# Fitting a minibinder to a DUF721 helical surface

How do you cover an oily patch when charged side chains surround it? That was the problem posed by a DUF721 domain-containing protein from a Saprospiraceae bacterium, where methionines, leucines and isoleucines lie among glutamates on a mostly helical surface. Every structure and binding outcome here came from computation, with nothing measured in the laboratory.

The target sequence: MKRQNDQHIGAILGELVQQRKLKHKLYVKKVQSYWCEAMGPMIAEGTRNIEIQRQVLCLSVPSSTLRQELNLCRQEIIEKLNAHLGESYLKDLRFV

The starting binder, 83 residues long: DDLPLRIMRRVLEREYEELKEKYESAGPEDKPEIIDEIKEVIYEHLDSVFDYARKDPEEYREEIRRILRILRKFIDLLDRVLQ

Modelled complex:
């Protein structure tokens, strides 16, 4: 009984971990493919990299002026991307 | 929506002030670089302005007009550099 319960719990936890990994990969790809449409070609060309870490959008933007202006609009950006994802998945924005 | 244009406008405003300051502290040997920077800014932004104007001129009208006013300042700055 204990061994069978441990195996059942382990299988459920494994499935939950796999589902979170898949969702993460899908949402990263969705955001990356949507970025140019959302922000336009000029801002997209100024963005070197887009990642998500622990539900935080991580942008690599070399221009300090563009970073400052994007940061001022962080909430609107997060809302626009979350609307595209269909849920409030992104919690914050950070520059790396 | 006009979020990308609002960001572009504010970046452009900052770029104008920085380039104007650079011109005001420049000597004659710096003028060709300043002229090149004015060209780069104008060309970079014009395609976007026309793309948004073609896409939906009514939705983007206000921000496009604000951007055009700033681009006019870059043209005026070029005029000052050539004097």
């Amino acid at each position: 009984m204990k061994r069978q319960n441990d195996q059942h719990i382990g299988a459920i936890l494994g499935e939950l971990v796999q589902q979170r990994k898949l969702k993460h990969k899908l949402y990263v790809k969705k955001v990356q493919s949507y970025w140019c449409e959302a922000m336009g070609p000029m801002i997209a060309e100024g963005t070197r990299n887009i990642e998500i870490q622990r539900q935080v959008l991580c942008l690599s933007v070399p221009s300090s002026t563009l970073r400052q202006e994007l940061n001022l609009c962080r909430q609107e950006i997060i809302e626009k991307l979350n609307a595209h994802l269909g849920e409030s998945y992104l919690k914050d924005l950070r520059f790396v | 929506d006009d979020l990308p244009l609002r960001i572009m406008r504010r970046v452009l405003e900052r770029e104008y002030e920085e380039l104007k300051e650079k011109y005001e502290s420049a000597g004659p040997e710096d003028k060709p670089e300043i002229i090149d920077e004015i060209k780069e800014v104008i060309y970079e932004h014009l395609d976007s302005v026309f793309d948004y104007a073609r896409k939906d001129p009514e939705e983007y009208r206000e921000e496009i007009r604000r951007i055009l006013r700033i681009l006019r300042k870059f043209i005026d700055l070029l005029d000052r550099v050539l004097q």

The binder's first helix laid L3, P4, I7, M8 and V11 against the target, with I7 touching target I43, L70 and C73. Binder D1, R6 and R10 formed salt bridges to target K80, E76 and E69, respectively. From the second helix, E44 and H45 rested on target M42.

Each trial modified the best design so far. Changes always refer to binder residues.

## The two contacting helices

In the first trial, the D47K variant was predicted to gain affinity. Neither aspartate nor lysine at this second-helix position made a steady contact, so direct interactions did not explain the gain. Removing a negative charge near an acidic surface may have helped. K47 was carried forward.

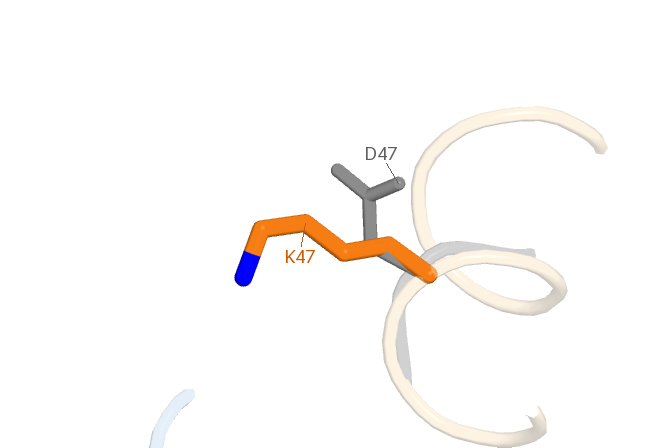
D47K, with the old side chain in gray and the new in orange; target residues are blue in these close-ups, though none is near enough to appear here. The close-ups each come from a single predicted structure, whose polar contacts are dashed; the description keeps to bonds found in a majority of the models.

The effect of P4H, I7V and R14E on predicted engagement was a large reduction. The original residues had touched target M39, the I43/L70/C73 patch and T65, respectively, and the variant could not be placed reliably. Valine might underfill the patch, and glutamate might repel target E69, but the causes could not be separated.

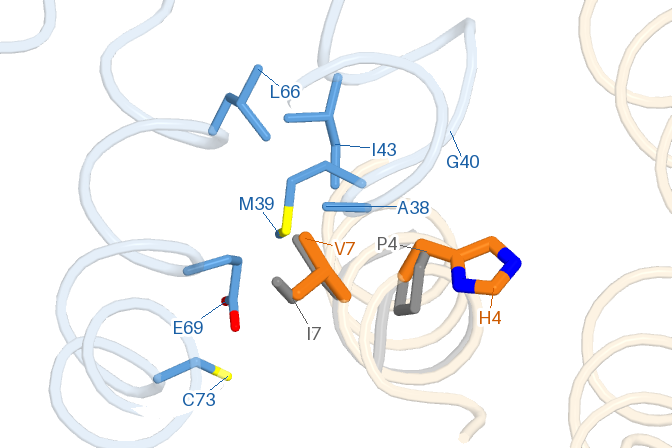
I7V and P4H, with target M39, I43, L66 and C73.

Per the model, binding after P4A and V11A moved downward. Alanine 4 still touched target M39. V11 had lain against target T65, L66 and E69, whereas alanine only grazed T65 and E69. Although binder I7 picked up E69, the thinner packing at 11 was a plausible cost.

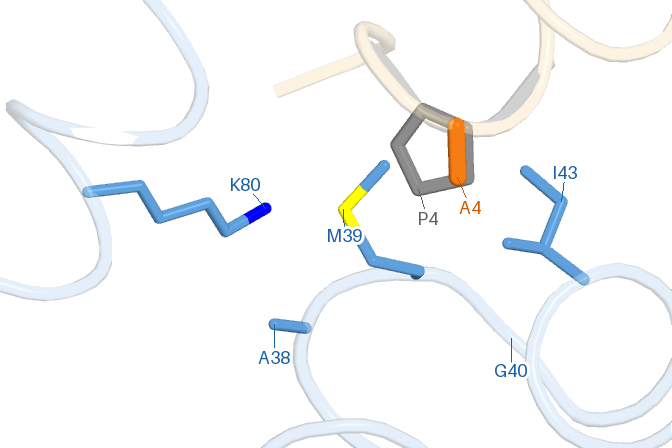
P4A, with target A38, M39, G40, I43 and K80.

## The edges near target P41 and T65

The R14V and D51Y variant was predicted to bind more tightly. Valine kept the arginine's contact with target T65. On the second helix, D51 had made no steady contact, but tyrosine settled against target P41, and binder K47 now paired with target E45. Aromatic rings pack well on proline, so Y51 may have contributed. Both changes were kept.

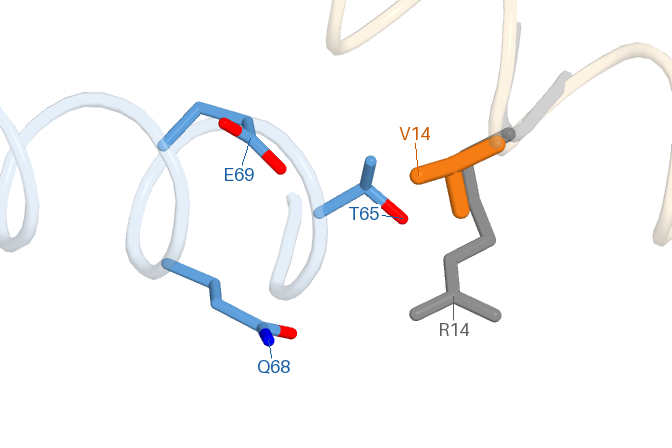
R14V, with target T65, Q68 and E69.

## The start of the first helix

With L3V and P4Y, modelled engagement fell sharply. L3 had spanned target M39, C73, E76 and I77, with P4 also on M39; afterward there was no trustworthy binding arrangement. A shorter side chain at 3, a bulky ring at 4, or both could have spoiled the fit.

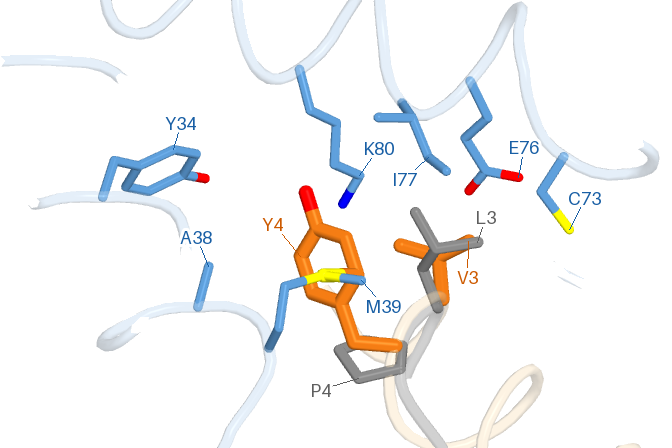
L3V and P4Y, with target M39, C73, E76 and I77.

The model also put binding lower after L3F, E18N and K47R. Phenylalanine kept all of leucine's partners and added target K80. Position 18, farther along the first helix, still only brushed target T65, and arginine preserved the bridge to target E45. The contacts left this loss unexplained.

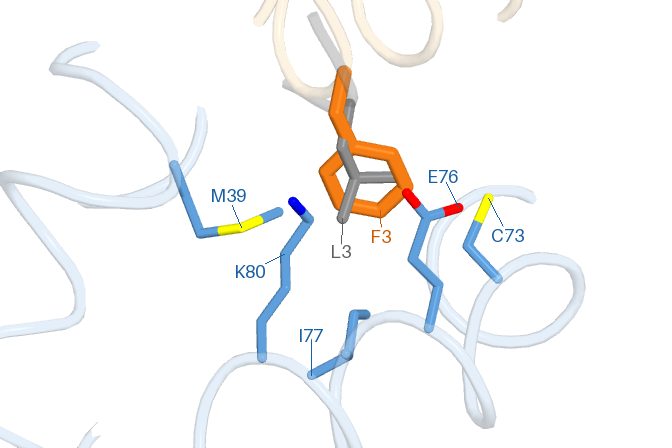
L3F, with target M39, C73, E76, I77 and K80.

The L3M, V14T and K47S variant roughly kept its predicted affinity, and was not adopted. Methionine covered the same residues as leucine, and threonine stayed on target T65. Serine gave up the bridge to target E45, while binder I7 lost target L70. That bridge thus seemed dispensable here, consistent with the earlier gain coming from the removal of aspartate.

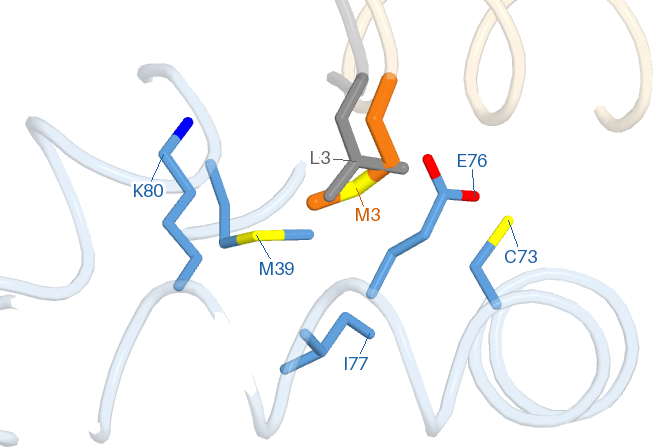
L3M, with target M39, C73, E76 and I77.

## Along the first helix

P4A with V14R left computed engagement comparable to that of the best design so far. Alanine again stayed on target M39. Like valine, arginine touched target T65, but it also reached Q68 with a hydrogen bond and E69 with a salt bridge. These additions brought no net gain, perhaps because polar groups must shed water to pair.

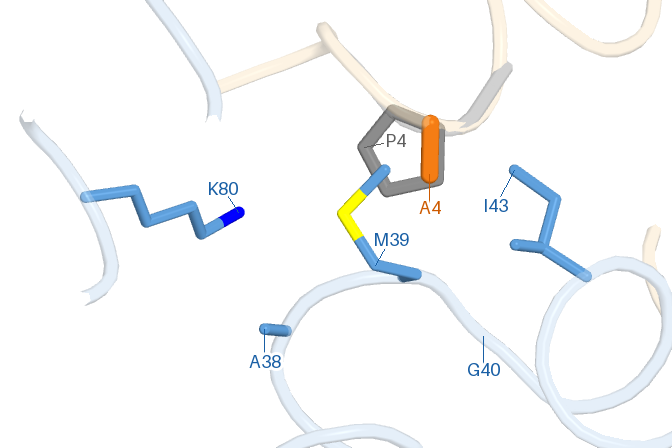
P4A, with target M39 and its neighbours A38, G40 and I43.

P4A and V11A came up again, now on the design carrying V14 and Y51, and predicted binding moved neither up nor down. As before, A4 touched target M39, while A11 lost L66 and scarcely reached T65 and E69. Binder I7 and M8 gained contacts; L3 and E44 lost some. The pair's cost apparently depended on the surrounding design. It was not kept.

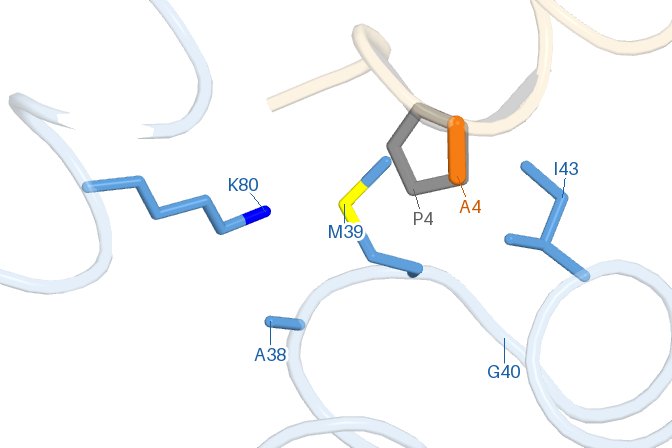
P4A, shown beside target M39, G40 and I43.

The E18Q variant was expected to bind about as well as its parent. Both side chains made only glancing contact with target T65, suggesting that charge mattered little at this edge. E18 stayed.

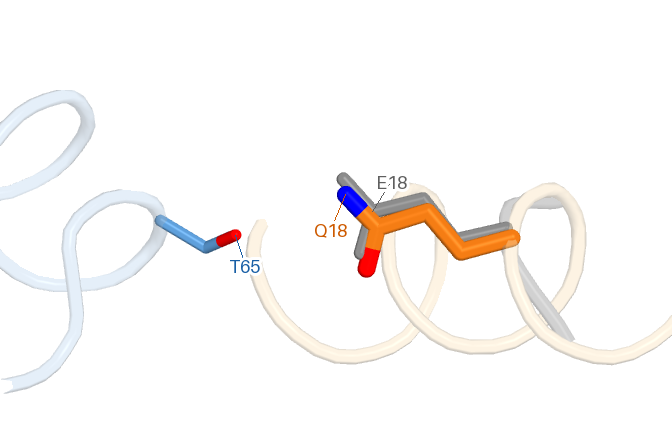
E18Q, with target T65.

## Around target M42 and E69

Together, M8Q, V14R and E44I improved predicted engagement. Glutamine kept methionine's contact with target M42. Arginine retained target T65 and added its hydrogen bond to Q68 and bridge to E69. E44 had touched target M42, and isoleucine lay against both M42 and E45, plausibly a better match than one acid beside another.

Elsewhere, binder E18 hydrogen-bonded to target T65 and binder Y52 reached target G40, while L3 left target M39. No single change could take the credit, particularly as V14R had already appeared in a neutral trial. All three went forward.

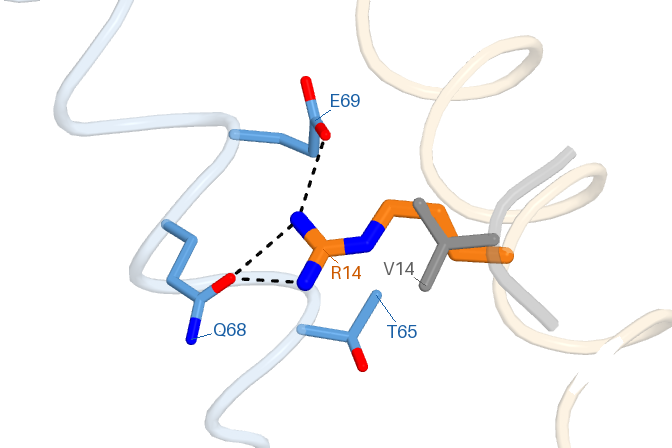
V14R, with target T65, Q68 and E69.

In the model, I7M and R10F moved binding downward. Methionine kept target I43 and C73 but traded L70 for M39 and E69. Phenylalanine still lay against target E69 but could not form arginine's salt bridge, and binder R14 lost its bridge too. Leaving that glutamate unpaired may have outweighed new packing by binder V11 and S48.

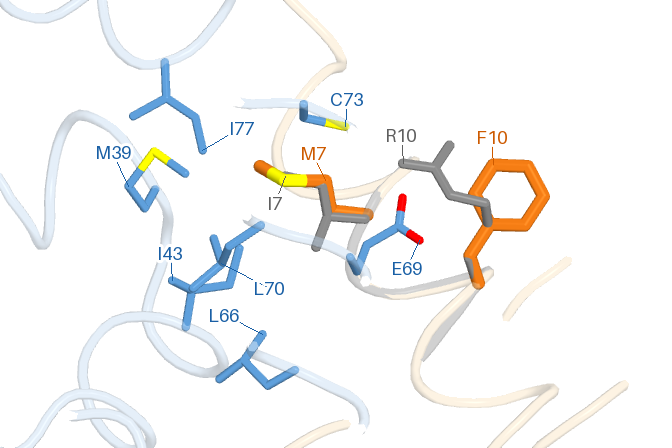
I7M and R10F, with target M39, I43, E69, L70 and C73.

The R6V, I7E and E18R variant was predicted to lose a great deal of affinity, and its position on the target became uncertain. The original residues had supplied a bridge to target E76, the central nonpolar packing and a hydrogen bond to target T65. Burying a carboxylate at 7 would be costly, though this trial did not isolate it.

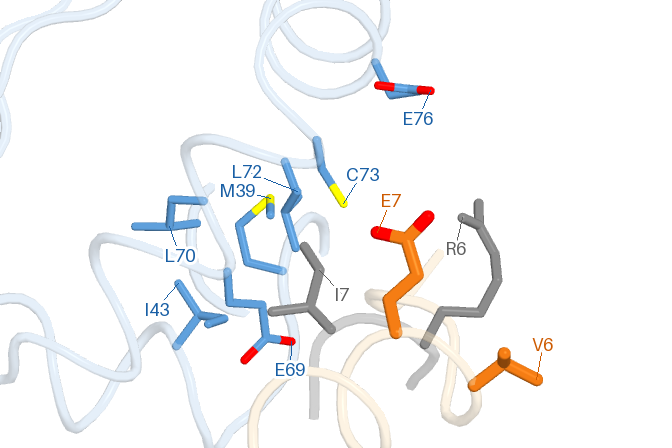
I7E and R6V, with target I43, L70, C73 and E76.

## The nonpolar patch and its border

Modelled engagement was reduced by P4K and V11L. Lysine still touched target M39. Leucine kept target L66, but exchanged E69 for M42 and T65. Binder L3 regained target M39, yet the D1 bridge to target K80 vanished, as did contacts from binder I44 and Y52. The larger side chains may have shifted how the binder sat.

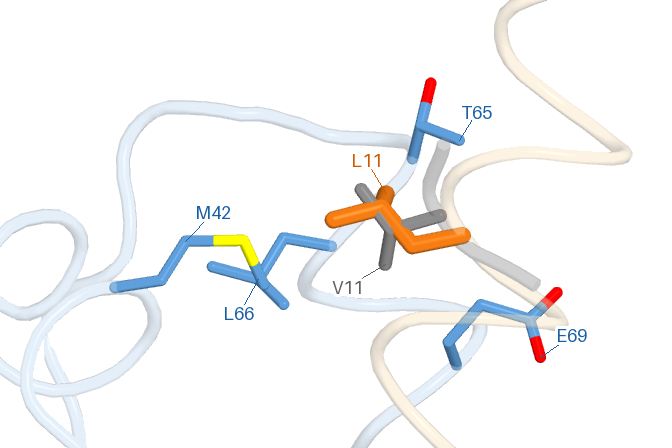
V11L, with target M42, T65, L66 and E69.

After L3M alone, computed binding stayed about level. Leucine had been touching target C73 and E76, and methionine added M39 and I77. Binder K47, Y51 and Y52 also gained contacts. Either flexible, nonpolar side chain seemed adequate, and L3 remained.

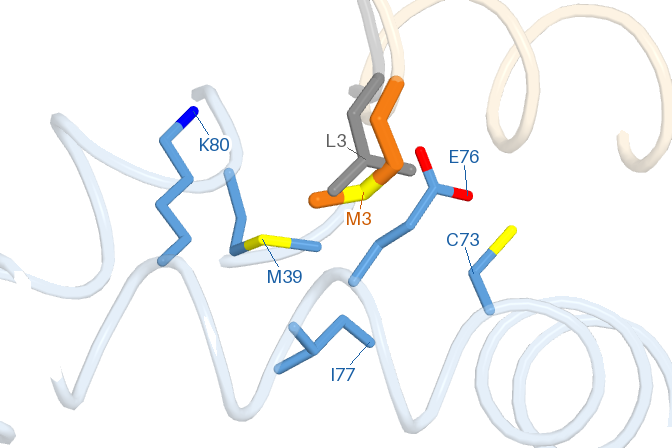
L3M, beside target M39, C73, E76 and I77.

The I7N variant suffered a large loss of predicted affinity. Asparagine kept target I43 and touched E69, but let go of L70 and C73. The salt bridges from binder D1 and R14 also disappeared, despite some new packing elsewhere. Here one change was responsible, probably because a polar amide was a poor substitute for hydrocarbon against this patch.

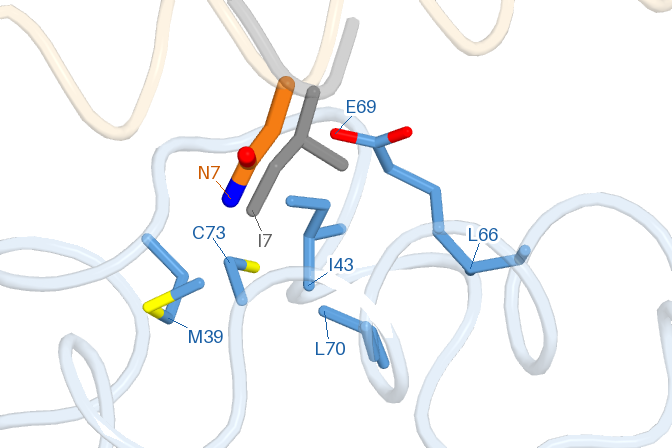
I7N, with target I43, E69, L70 and C73.

## The outer rim

With E18Q, E29A and Y51H, predicted engagement was comparable to that of the best design so far. Glutamine preserved the hydrogen bond to target T65, and position 29, on the second helix, had no steady contact either way. Histidine kept tyrosine's packing on target P41 but lost its hydrogen bond to E37, suggesting that the bond was not essential. These changes were not retained.

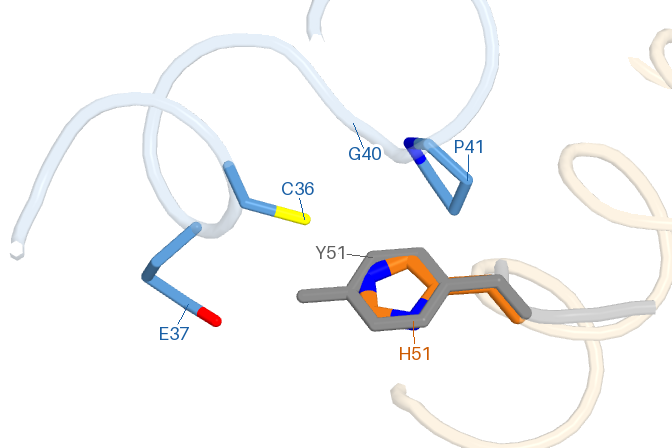
Y51H, with target E37, G40 and P41.

## What this target wants

The best design overall came from the M8Q, V14R and E44I trial. It differed from the start by M8Q, E44I, D47K and D51Y, with position 14 back at arginine. Its predicted binding was far better than the start's, and its interface was modelled with confidence.

The final sequence: DDLPLRIQRRVLEREYEELKEKYESAGPEDKPEIIDEIKEVIYIHLKSVFYYARKDPEEYREEIRRILRILRKFIDLLDRVLQ

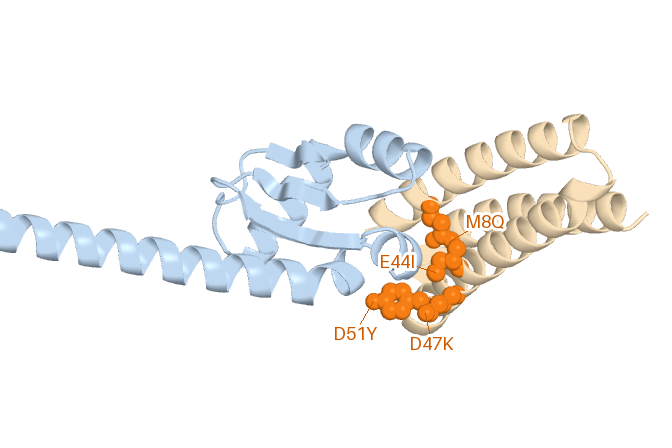
The final complex, with the target pale blue, the binder pale orange and side chains that differ from the start as orange spheres.

Above all, the predictions favored isoleucine at binder position 7, against target I43, L70 and C73. Around it they favored leucine or methionine at 3, a small residue at 4, and valine at 11 against target L66, although alanine there passed in one background.

At the border, the favored design matched the target's charges: binder R6 faced E76, R10 and R14 faced E69, K47 faced E45, K55 faced E37, and D1 faced K80. Not every bridge seemed necessary, since position 14 also accepted valine or threonine and 47 accepted serine. Binder Q8 and I44 covered target M42, and a ring at 51 covered target P41, though their individual contributions were not isolated.

The predictions argued most clearly against a polar residue at 7, and also against aspartate at 47. More tentatively, since these came with other changes, they discouraged bulk at 4 and the removal of the arginines at 6 and 10. They gave no reason to pursue extra contacts for their own sake.